Biochemist: Let's start with a histidine. It sits on a strand of the target among mostly greasy neighbours, with a glutamate close by and an aspartate further along, so a binder has to satisfy both oil and charge there. The target is LSm3 from Eimeriidae, annotated as a probable U6 snRNA-associated Sm-like protein, and the binder is a small helical protein of 89 residues.

Target sequence: MKTAQVLQEPLDIARLSMEGPVFVKCRGERQLKGTLHAYDVHLNLVLADAEETVTVVDETTNKLSKTVRKMPLIFVRGDAVVLLSPLEA
Starting binder sequence: DDVEVDSDEELLAELKKYASRRENGEFSGELEREFIKVMRFFFRRHYSEEDFRNVLSVYQAASKSPEQARRLYLRLARYLIKIVEAALA

The predicted pose of the binder on its target:
Amino acid sequence: MKTAQVLQEPLDIARLSMEGPVFVKCRGERQLKGTLHAYDVHLNLVLADAEETVTVVDETTNKLSKTVRKMPLIFVRGDAVVLLSPLEA
Amino acid sequence: DDVEVDSDEELLAELKKYASRRENGEFSGELEREFIKVMRFFFRRHYSEEDFRNVLSVYQAASKSPEQARRLYLRLARYLIKIVEAALA
């Protein structure tokens, strides 16, 4: 029985997360947090007040290395998006 | 006679002018085209021409009506004001 909308499709998540905080997992161990300001049907995104985290493992020491960058506005190509989810805030 | 925006102070003034006109209820295609020109100056100064095209394309694709586009542009203008104010600080 279909009585409620299932919130598992990326475009439904984007539509419902407009103007709110989101988490975006991208290819290349790249993650973004920010306010979803705009999106299109190809999951191209514009994030505001964004924070980008890039994580790599140093194979010599097995240490995690993180680079965190803050960007007031960022365009994210839809083909780079692996996961889009709302942040609980 | 051409309007030149070549400083963050001038850019901020133009962004605030747009936001004020919208907050006073002004609606027109002419005002919208004026904002897109200001938006282009912002991206050429702080990001790139390519970023301008990408971001504009998302907003145009995200809107299914002029009213929705107007709301998105006003919110974008407010974010751009925040960015320019931080650059001047």

That histidine is target H37. What surrounds it in the starting design?

Structural biologist: Three binder helices share the work. On helix 2, F43 rests against target L73, and the Y47 side chain hydrogen-bonds to the backbone of L73. On helix 3, N54 touches target F75, V55 meets V46, V58 covers A38, Y39, V46 and F75, and Y59 reaches H37, A38 and V46. On helix 4, R75 pairs with target E19 and lies against H37, Y79 covers H37 and A48, K82 forms a salt bridge with D49, and I83 meets P72. All of this is computed, not measured: the structures are models, and each verdict on binding is a calculation from how well a structure prediction model rated the interface.

Biochemist: Then readers can guess along. The first candidate carries N54R+A62I, both on helix 3. How does it do?

Structural biologist: It underperforms the starting design in silico, so the start remains the best design so far. A62 makes only marginal contact with target Y39, and I62 improves on that by covering A38 and Y39. R54 keeps N54's contact with F75 but brings a positive charge near target R77. That repulsion may outweigh the gain from I62, though the two mutations were not separated.

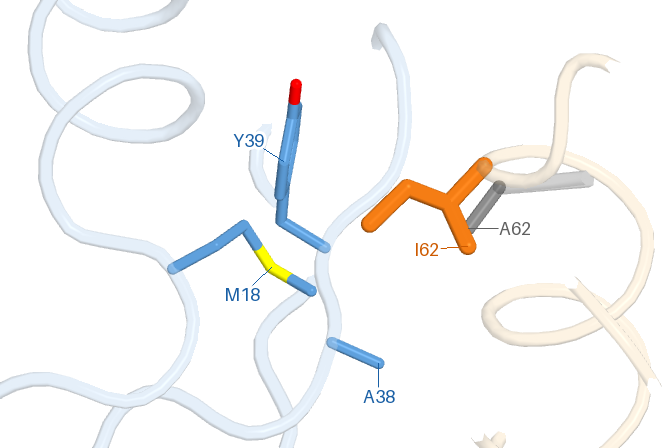
A62I on the binder beside target M18, A38 and Y39, with the old side chain in gray, the new one in orange and the target's residues in blue. Only one of the repeated predictions is pictured each time, with dashes for its possible hydrogen bonds; the discussion ignores those that don't recur across predictions.

Biochemist: Next is S65T+Y79R. Position 65 is in a loop and 79 is on helix 4. What is the verdict?

Structural biologist: This candidate outperforms the start in silico and becomes the best design so far, so both mutations are carried forward. Y79 lies over target H37 and A48. R79 gives up H37, keeps A48 and gains a salt bridge with D49. Elsewhere, V58 picks up N44 while Y59 loses H37. Residue 65 has no lasting contact with the target before or after. A positive charge facing D49 is the likely benefit, but the pair was tested together, so neither mutation can claim the credit.

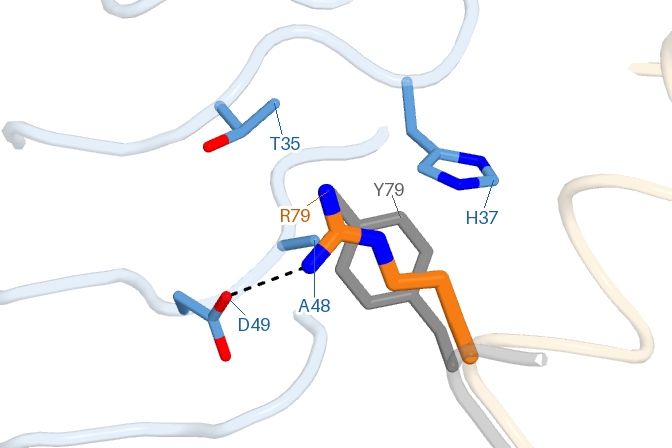
Y79R on the binder, near target T35, H37, A48 and D49.

Biochemist: Now Y47M+A61V, on helices 2 and 3. Does this candidate move ahead?

Structural biologist: No, it underperforms by a wide margin in silico, and the best design so far stands. Y47 both touches target L73 and hydrogen-bonds to its backbone. M47 loses all of that and only grazes F75. V61 improves on A61's faint contact with D40, V55 gains F75 and Y59 regains H37. Methionine has no polar group to replace the lost hydrogen bond, which probably hurts, although A61V came along with it.

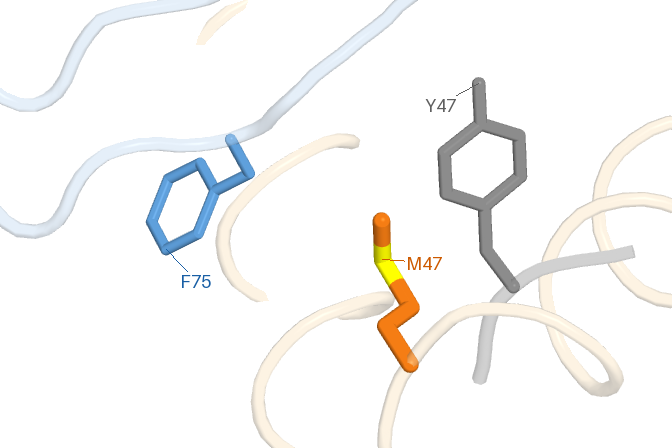
Y47M near target F75, with the old binder laid onto the new pose.

Biochemist: R75E+I83V changes two helix 4 positions. Where does that land?

Structural biologist: It underperforms the best design so far in silico, by a plain rather than a drastic margin. R75 forms a salt bridge with target E19, whereas E75 sets a second negative charge beside it. V83 still meets P72, as I83 does, and Y59 gains H37. Repulsion between E75 and E19 is the likeliest cause, with the smaller V83 as a possible contributor.

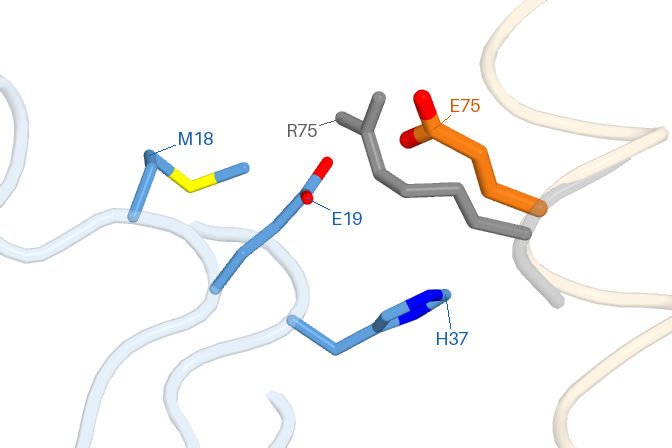
R75E on the binder, with target M18, E19 and H37.

Biochemist: Take F43I+Y47F, both on helix 2. One swaps a ring for a branched chain, and the other only removes a hydroxyl. What happens?

Structural biologist: The candidate falls far behind in silico, and the best design so far is unchanged. Before the change, F43 and Y47 both lie against target L73, and Y47 hydrogen-bonds to its backbone. Afterwards the model cannot settle how the binder sits, so no new contacts can be read. Phenylalanine cannot make tyrosine's side-chain hydrogen bond, which may be part of the loss, but the pair leaves the blame shared.

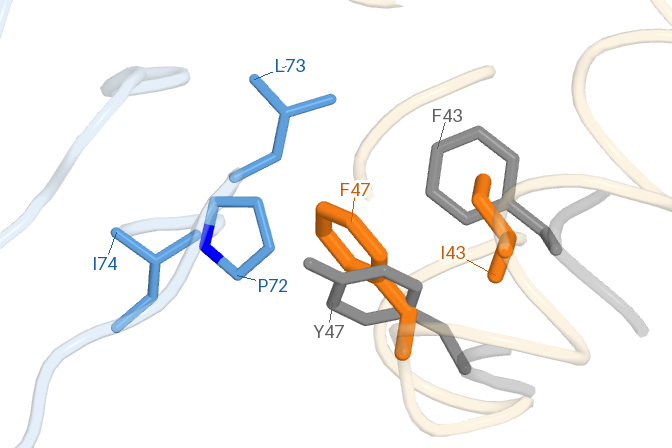
F43I and Y47F on binder helix 2, near target P72, L73 and I74.

Biochemist: And L72Y+L76N, on helix 4?

Structural biologist: Again the candidate underperforms heavily in silico. The two leucines look minor at the interface: L72 comes only slightly near target M18 and H37, and L76 only slightly near H37 and L73. Yet with Y72 and N76 the predicted placement becomes unreliable. Asparagine puts a polar group where a greasy one was, which is a plausible cost, but those light contacts alone do not explain so large a drop.

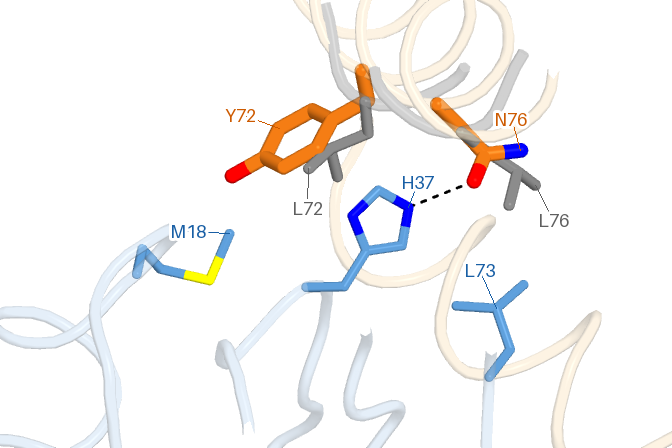
L72Y and L76N on binder helix 4, near target M18, H37 and L73.

Biochemist: Here is a single mutation, F43M. It stays hydrophobic but gives up the ring. Better or worse?

Structural biologist: Far worse in silico, and this time one mutation bears the whole effect. F43 rests on target L73 in the best design so far. With M43 the model no longer gives a trustworthy arrangement, so the new contacts are unknown. The flat, rigid ring seems to matter here, and a flexible chain is a poor stand-in for it.

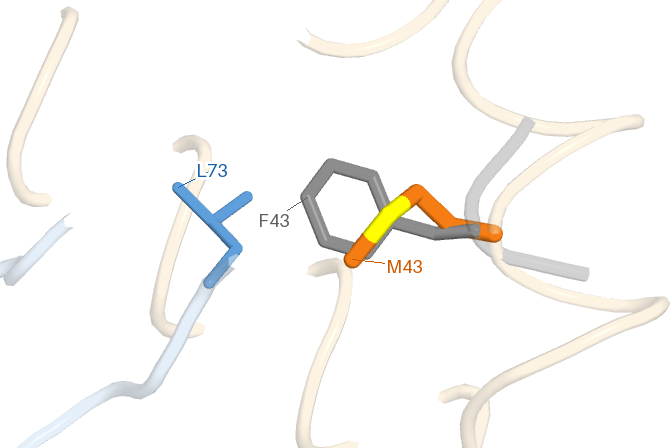
F43M on the binder, beside target L73.

Biochemist: Y47W+R75F puts a new aromatic on helix 2 and another on helix 4. How does it compare?

Structural biologist: It trails the best design so far by a large margin in silico. W47 still touches target L73 but loses Y47's hydrogen bond to the L73 backbone. F75 gives up R75's contact and salt bridge with E19 and leans on H37 instead. F43 also comes away from L73. Both mutations keep some greasy contact while losing a polar one, which probably accounts for much of the fall.

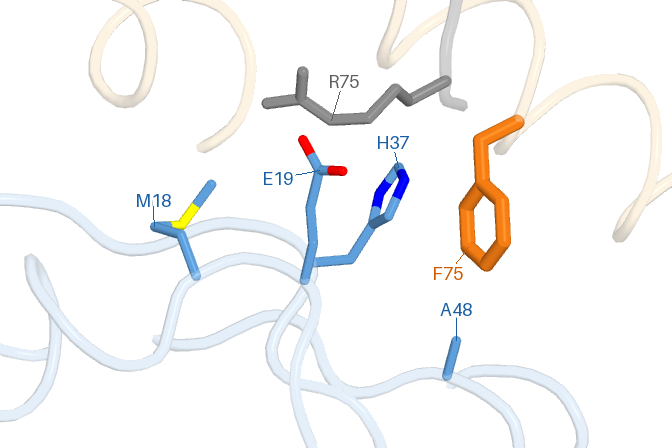
R75F on the binder, with target M18, E19, H37 and A48.

Biochemist: What about N54Y+R75H, on helices 3 and 4?

Structural biologist: This candidate also underperforms severely in silico. In the best design so far, N54 touches target F75, and R75 touches E19 and forms a salt bridge with it. With Y54 and H75, the prediction offers no dependable geometry to compare. Histidine usually carries less positive charge than arginine, so it is probably a weaker partner for E19. How much Y54 adds to the damage cannot be told.

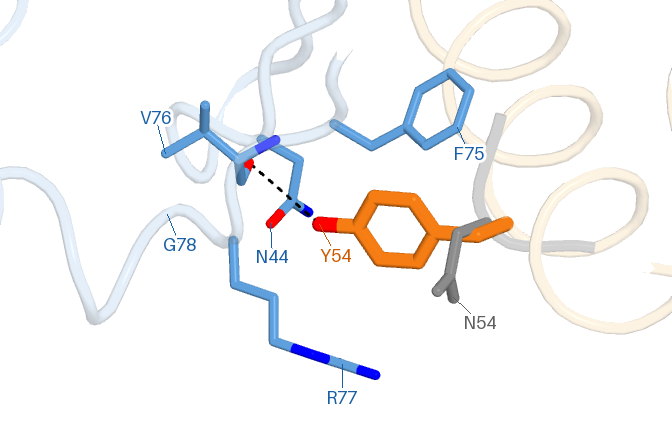
N54Y on the binder, near target N44, F75, V76, R77 and G78.

Biochemist: The same two positions again, now as N54D+R75V. Any different?

Structural biologist: It still underperforms in silico, though by a plain margin rather than a large one. D54 keeps the contact with target F75. V75 abandons E19 for H37, and binder R71 steps in with its own salt bridge to E19. So a charge pair with E19 survives and the candidate still loses ground. The contacts do not fully explain why.

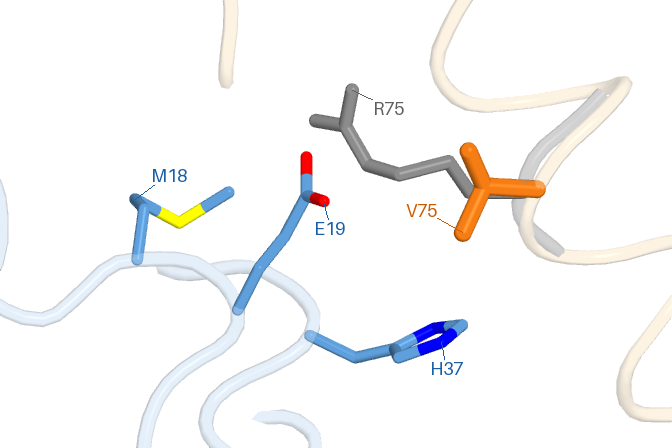
R75V on the binder, with target M18, E19 and H37.

Biochemist: Now N54I+R79K. One makes helix 3 greasier, and the other trades one positive charge for another on helix 4. What is the call?

Structural biologist: Far below the best design so far in silico. K79 keeps the salt bridge with target D49 but loses A48. I54 touches F75 and also R77. The surroundings shift too: F43 moves from L73 to F75, Y47 and D51 gain F75, V55 loses V46, and V58 loses F75. Crowding around F75 appears to come at the expense of other contacts, but this pair alone cannot say which mutation is responsible.

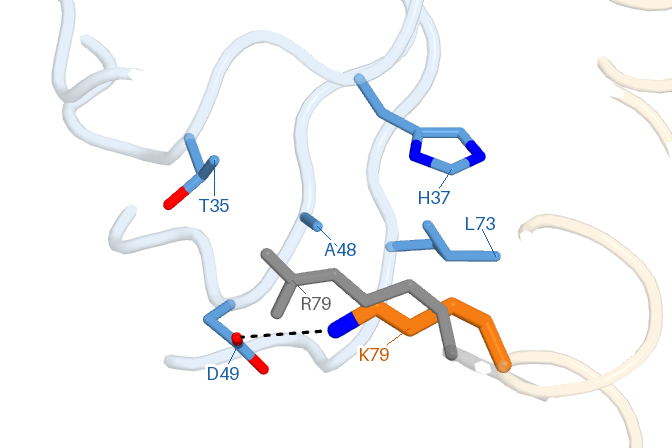
R79K in the candidate that also carries N54I, near target T35, H37, A48, D49 and L73.

Biochemist: F43W+Y47I returns to helix 2, with a larger ring at one position and no ring at the other. Where does it rank?

Structural biologist: Below the best design so far in silico, by a plain margin. W43 reaches more of the target than F43 does, touching V46, L73, I74 and F75. I47 loses both the L73 contact and the hydrogen bond to its backbone, and meets F75 instead. D51 gains F75 and a salt bridge with target R77, while V55 loses V46 and V58 loses both V46 and F75. The bulky tryptophan may be taking space the valines were using.

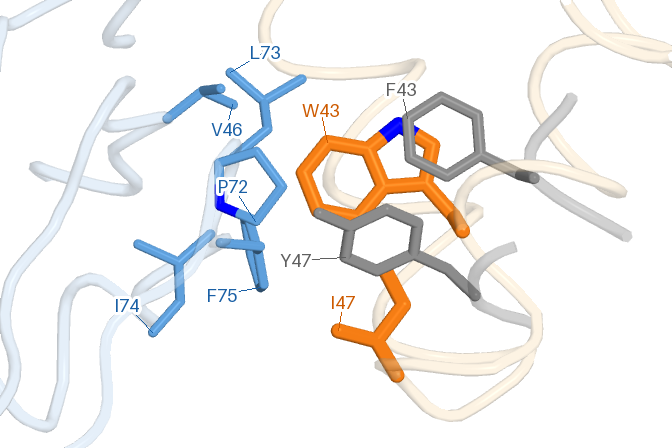
F43W and Y47I on the binder, near target V46, P72, L73, I74 and F75.

Biochemist: Let's see R79K by itself, on the best design so far.

Structural biologist: It outperforms in silico and becomes the new best, so K79 is carried forward along with T65. R79 touches target A48 and pairs with D49. K79 keeps both and adds H37 and P72, while R75 also gains H37. Lysine holds the positive charge, and its slimmer end may fit this spot more easily. The result also clarifies the earlier pair: on the same background, R79K alone helps, so adding N54I is what turns the gain into a large loss.

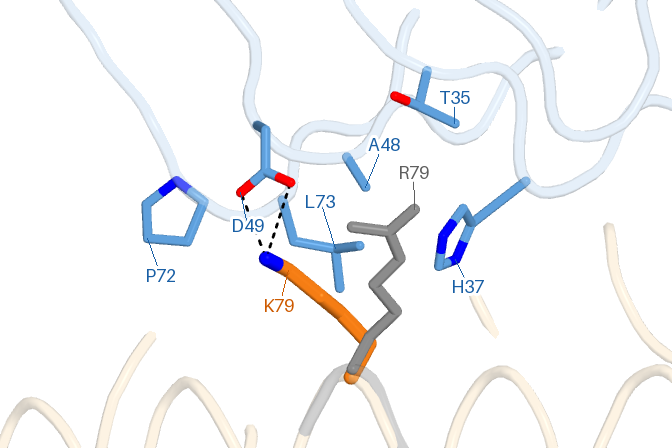
R79K as a single mutation, near target T35, H37, A48, D49, P72 and L73.

Biochemist: On that new background comes V58F+R75Y, on helices 3 and 4. Your reading?

Structural biologist: The candidate underperforms by a wide margin in silico. V58 sits among target A38, Y39, N44, V46 and F75. R75 touches E19 and H37, forms a salt bridge with E19 and hydrogen-bonds to H37, including its backbone. With F58 and Y75 the modelled placement is no longer reliable. Phenylalanine is much larger than valine and probably crowds a spot enclosed by five residues, though R75Y could be just as costly.

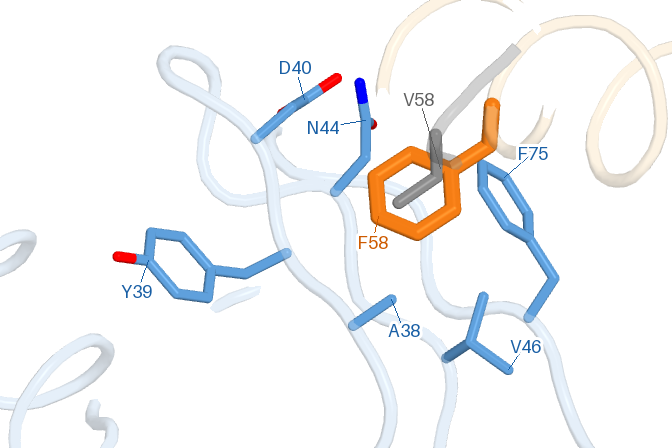
V58F on the binder, surrounded by target A38, Y39, D40, N44, V46 and F75.

Biochemist: R22M+E30K lies on helices 1 and 2. What does the prediction say?

Structural biologist: It outperforms the best design so far in silico and replaces it, so M22 and K30 are carried forward. Neither position has a lasting contact with the target, before or after. The contacts therefore offer no reason for the gain, and because the mutations came together it cannot be assigned to either one.

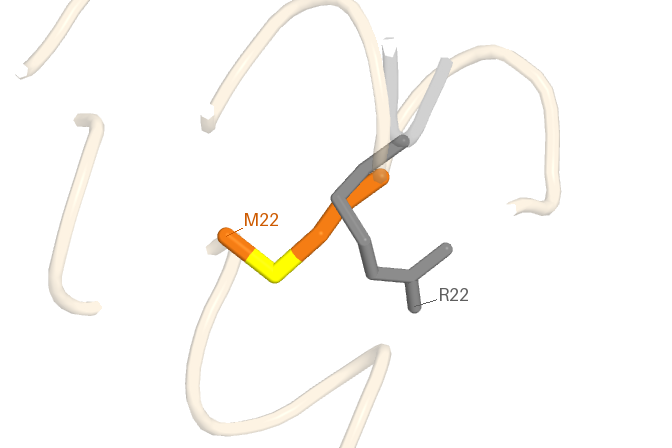
R22M on the binder, with no target residue close enough to be drawn.

Biochemist: R75M+L76F makes helix 4 more hydrophobic. Does it help?

Structural biologist: No, it underperforms in silico by a plain margin. In the current best, R75 touches target E19 and H37 and hydrogen-bonds to H37, including its backbone. M75 keeps the touching but loses the hydrogen bonds. F76 gains a real contact with L73, Y59 gains a hydrogen bond to H37, and R71 forms a salt bridge with E19. The polar contacts lost at 75 are probably not made good by these gains.

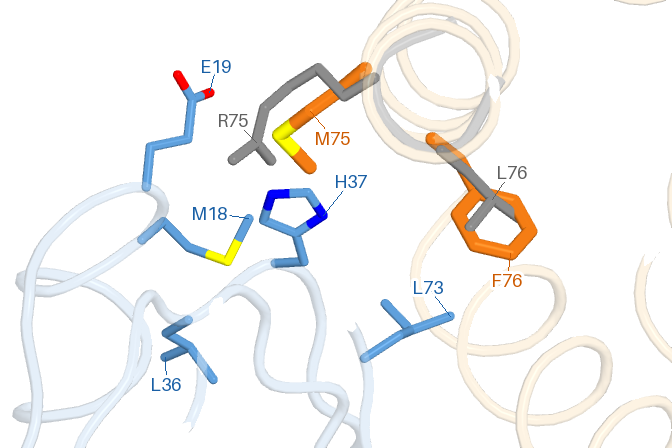
R75M and L76F on the binder, near target M18, E19, L36, H37 and L73.

Biochemist: And V58H, on its own?

Structural biologist: Far behind in silico, so the best design so far holds. V58 touches target A38, Y39, N44, V46 and F75, while H58 leaves the model without a believable arrangement. Histidine is both larger and more polar than valine, and either trait could be the problem in this snug, mostly greasy spot.

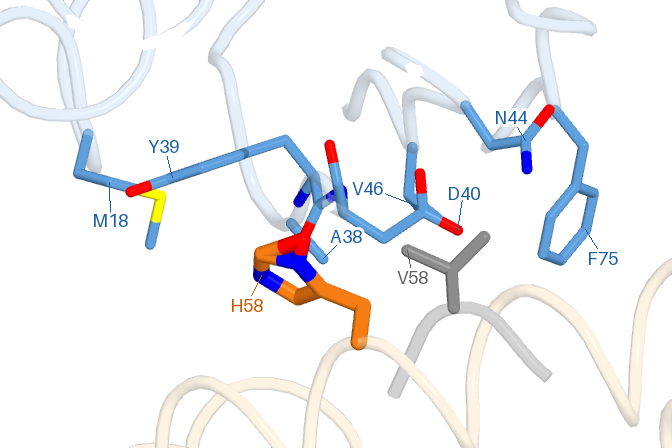
V58H on the binder, near target M18, A38, Y39, D40, N44, V46 and F75.

Biochemist: So which design finishes on top?

Structural biologist: The one carrying R22M+E30K+S65T+Y79K relative to the start, and it outperforms the start by a large margin in silico.

Best design sequence: DDVEVDSDEELLAELKKYASRMENGEFSGKLEREFIKVMRFFFRRHYSEEDFRNVLSVYQAASKTPEQARRLYLRLARKLIKIVEAALA

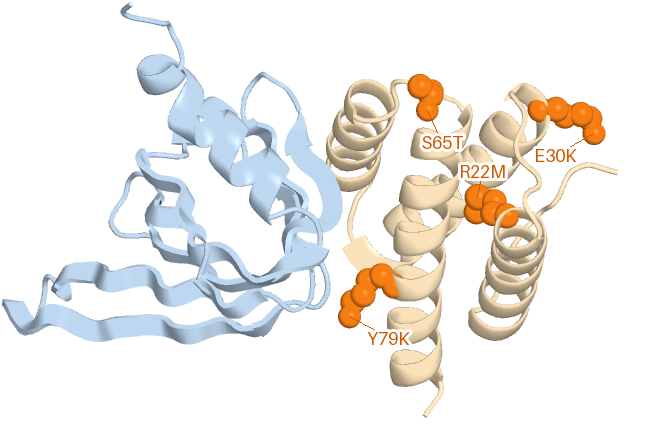
The whole final complex, with the target in pale blue, the binder in pale orange and the side chains that differ from the start as orange spheres.

Biochemist: What does this target want from a binder, then?

Structural biologist: The predictions favor a compact greasy core framed by well-placed polar groups. At 43, keep phenylalanine against target L73: methionine alone is very costly, and tryptophan or isoleucine did not help in pairs. At 47, keep tyrosine for its hydrogen bond to the L73 backbone; M, F, W and I all lost ground, though always with a partner mutation. At 58, a small greasy valine suits the space between A38, Y39, N44, V46 and F75. Histidine is a heavy loss there, and phenylalanine also failed, in a pair.

At 75, arginine serves both E19 and H37. Acidic, greasy and aromatic replacements all underperformed, but never alone, so that lesson is strong in pattern and weaker in proof. At 79, a positive charge facing D49 is favored, with lysine ahead of arginine. At 54, asparagine beside F75 is the safe choice: isoleucine is costly, and R, Y and D did no better in pairs. Leave L72 and L76 greasy with some caution, since their changes were also paired.

Above all, avoid a negative charge near E19, extra bulk around V58, and trading Y47's or R75's polar contacts for more grease. Positions away from the interface still deserve attention, because R22M+E30K helped for reasons the contacts do not show. Whether any of these designs truly binds remains to be tested.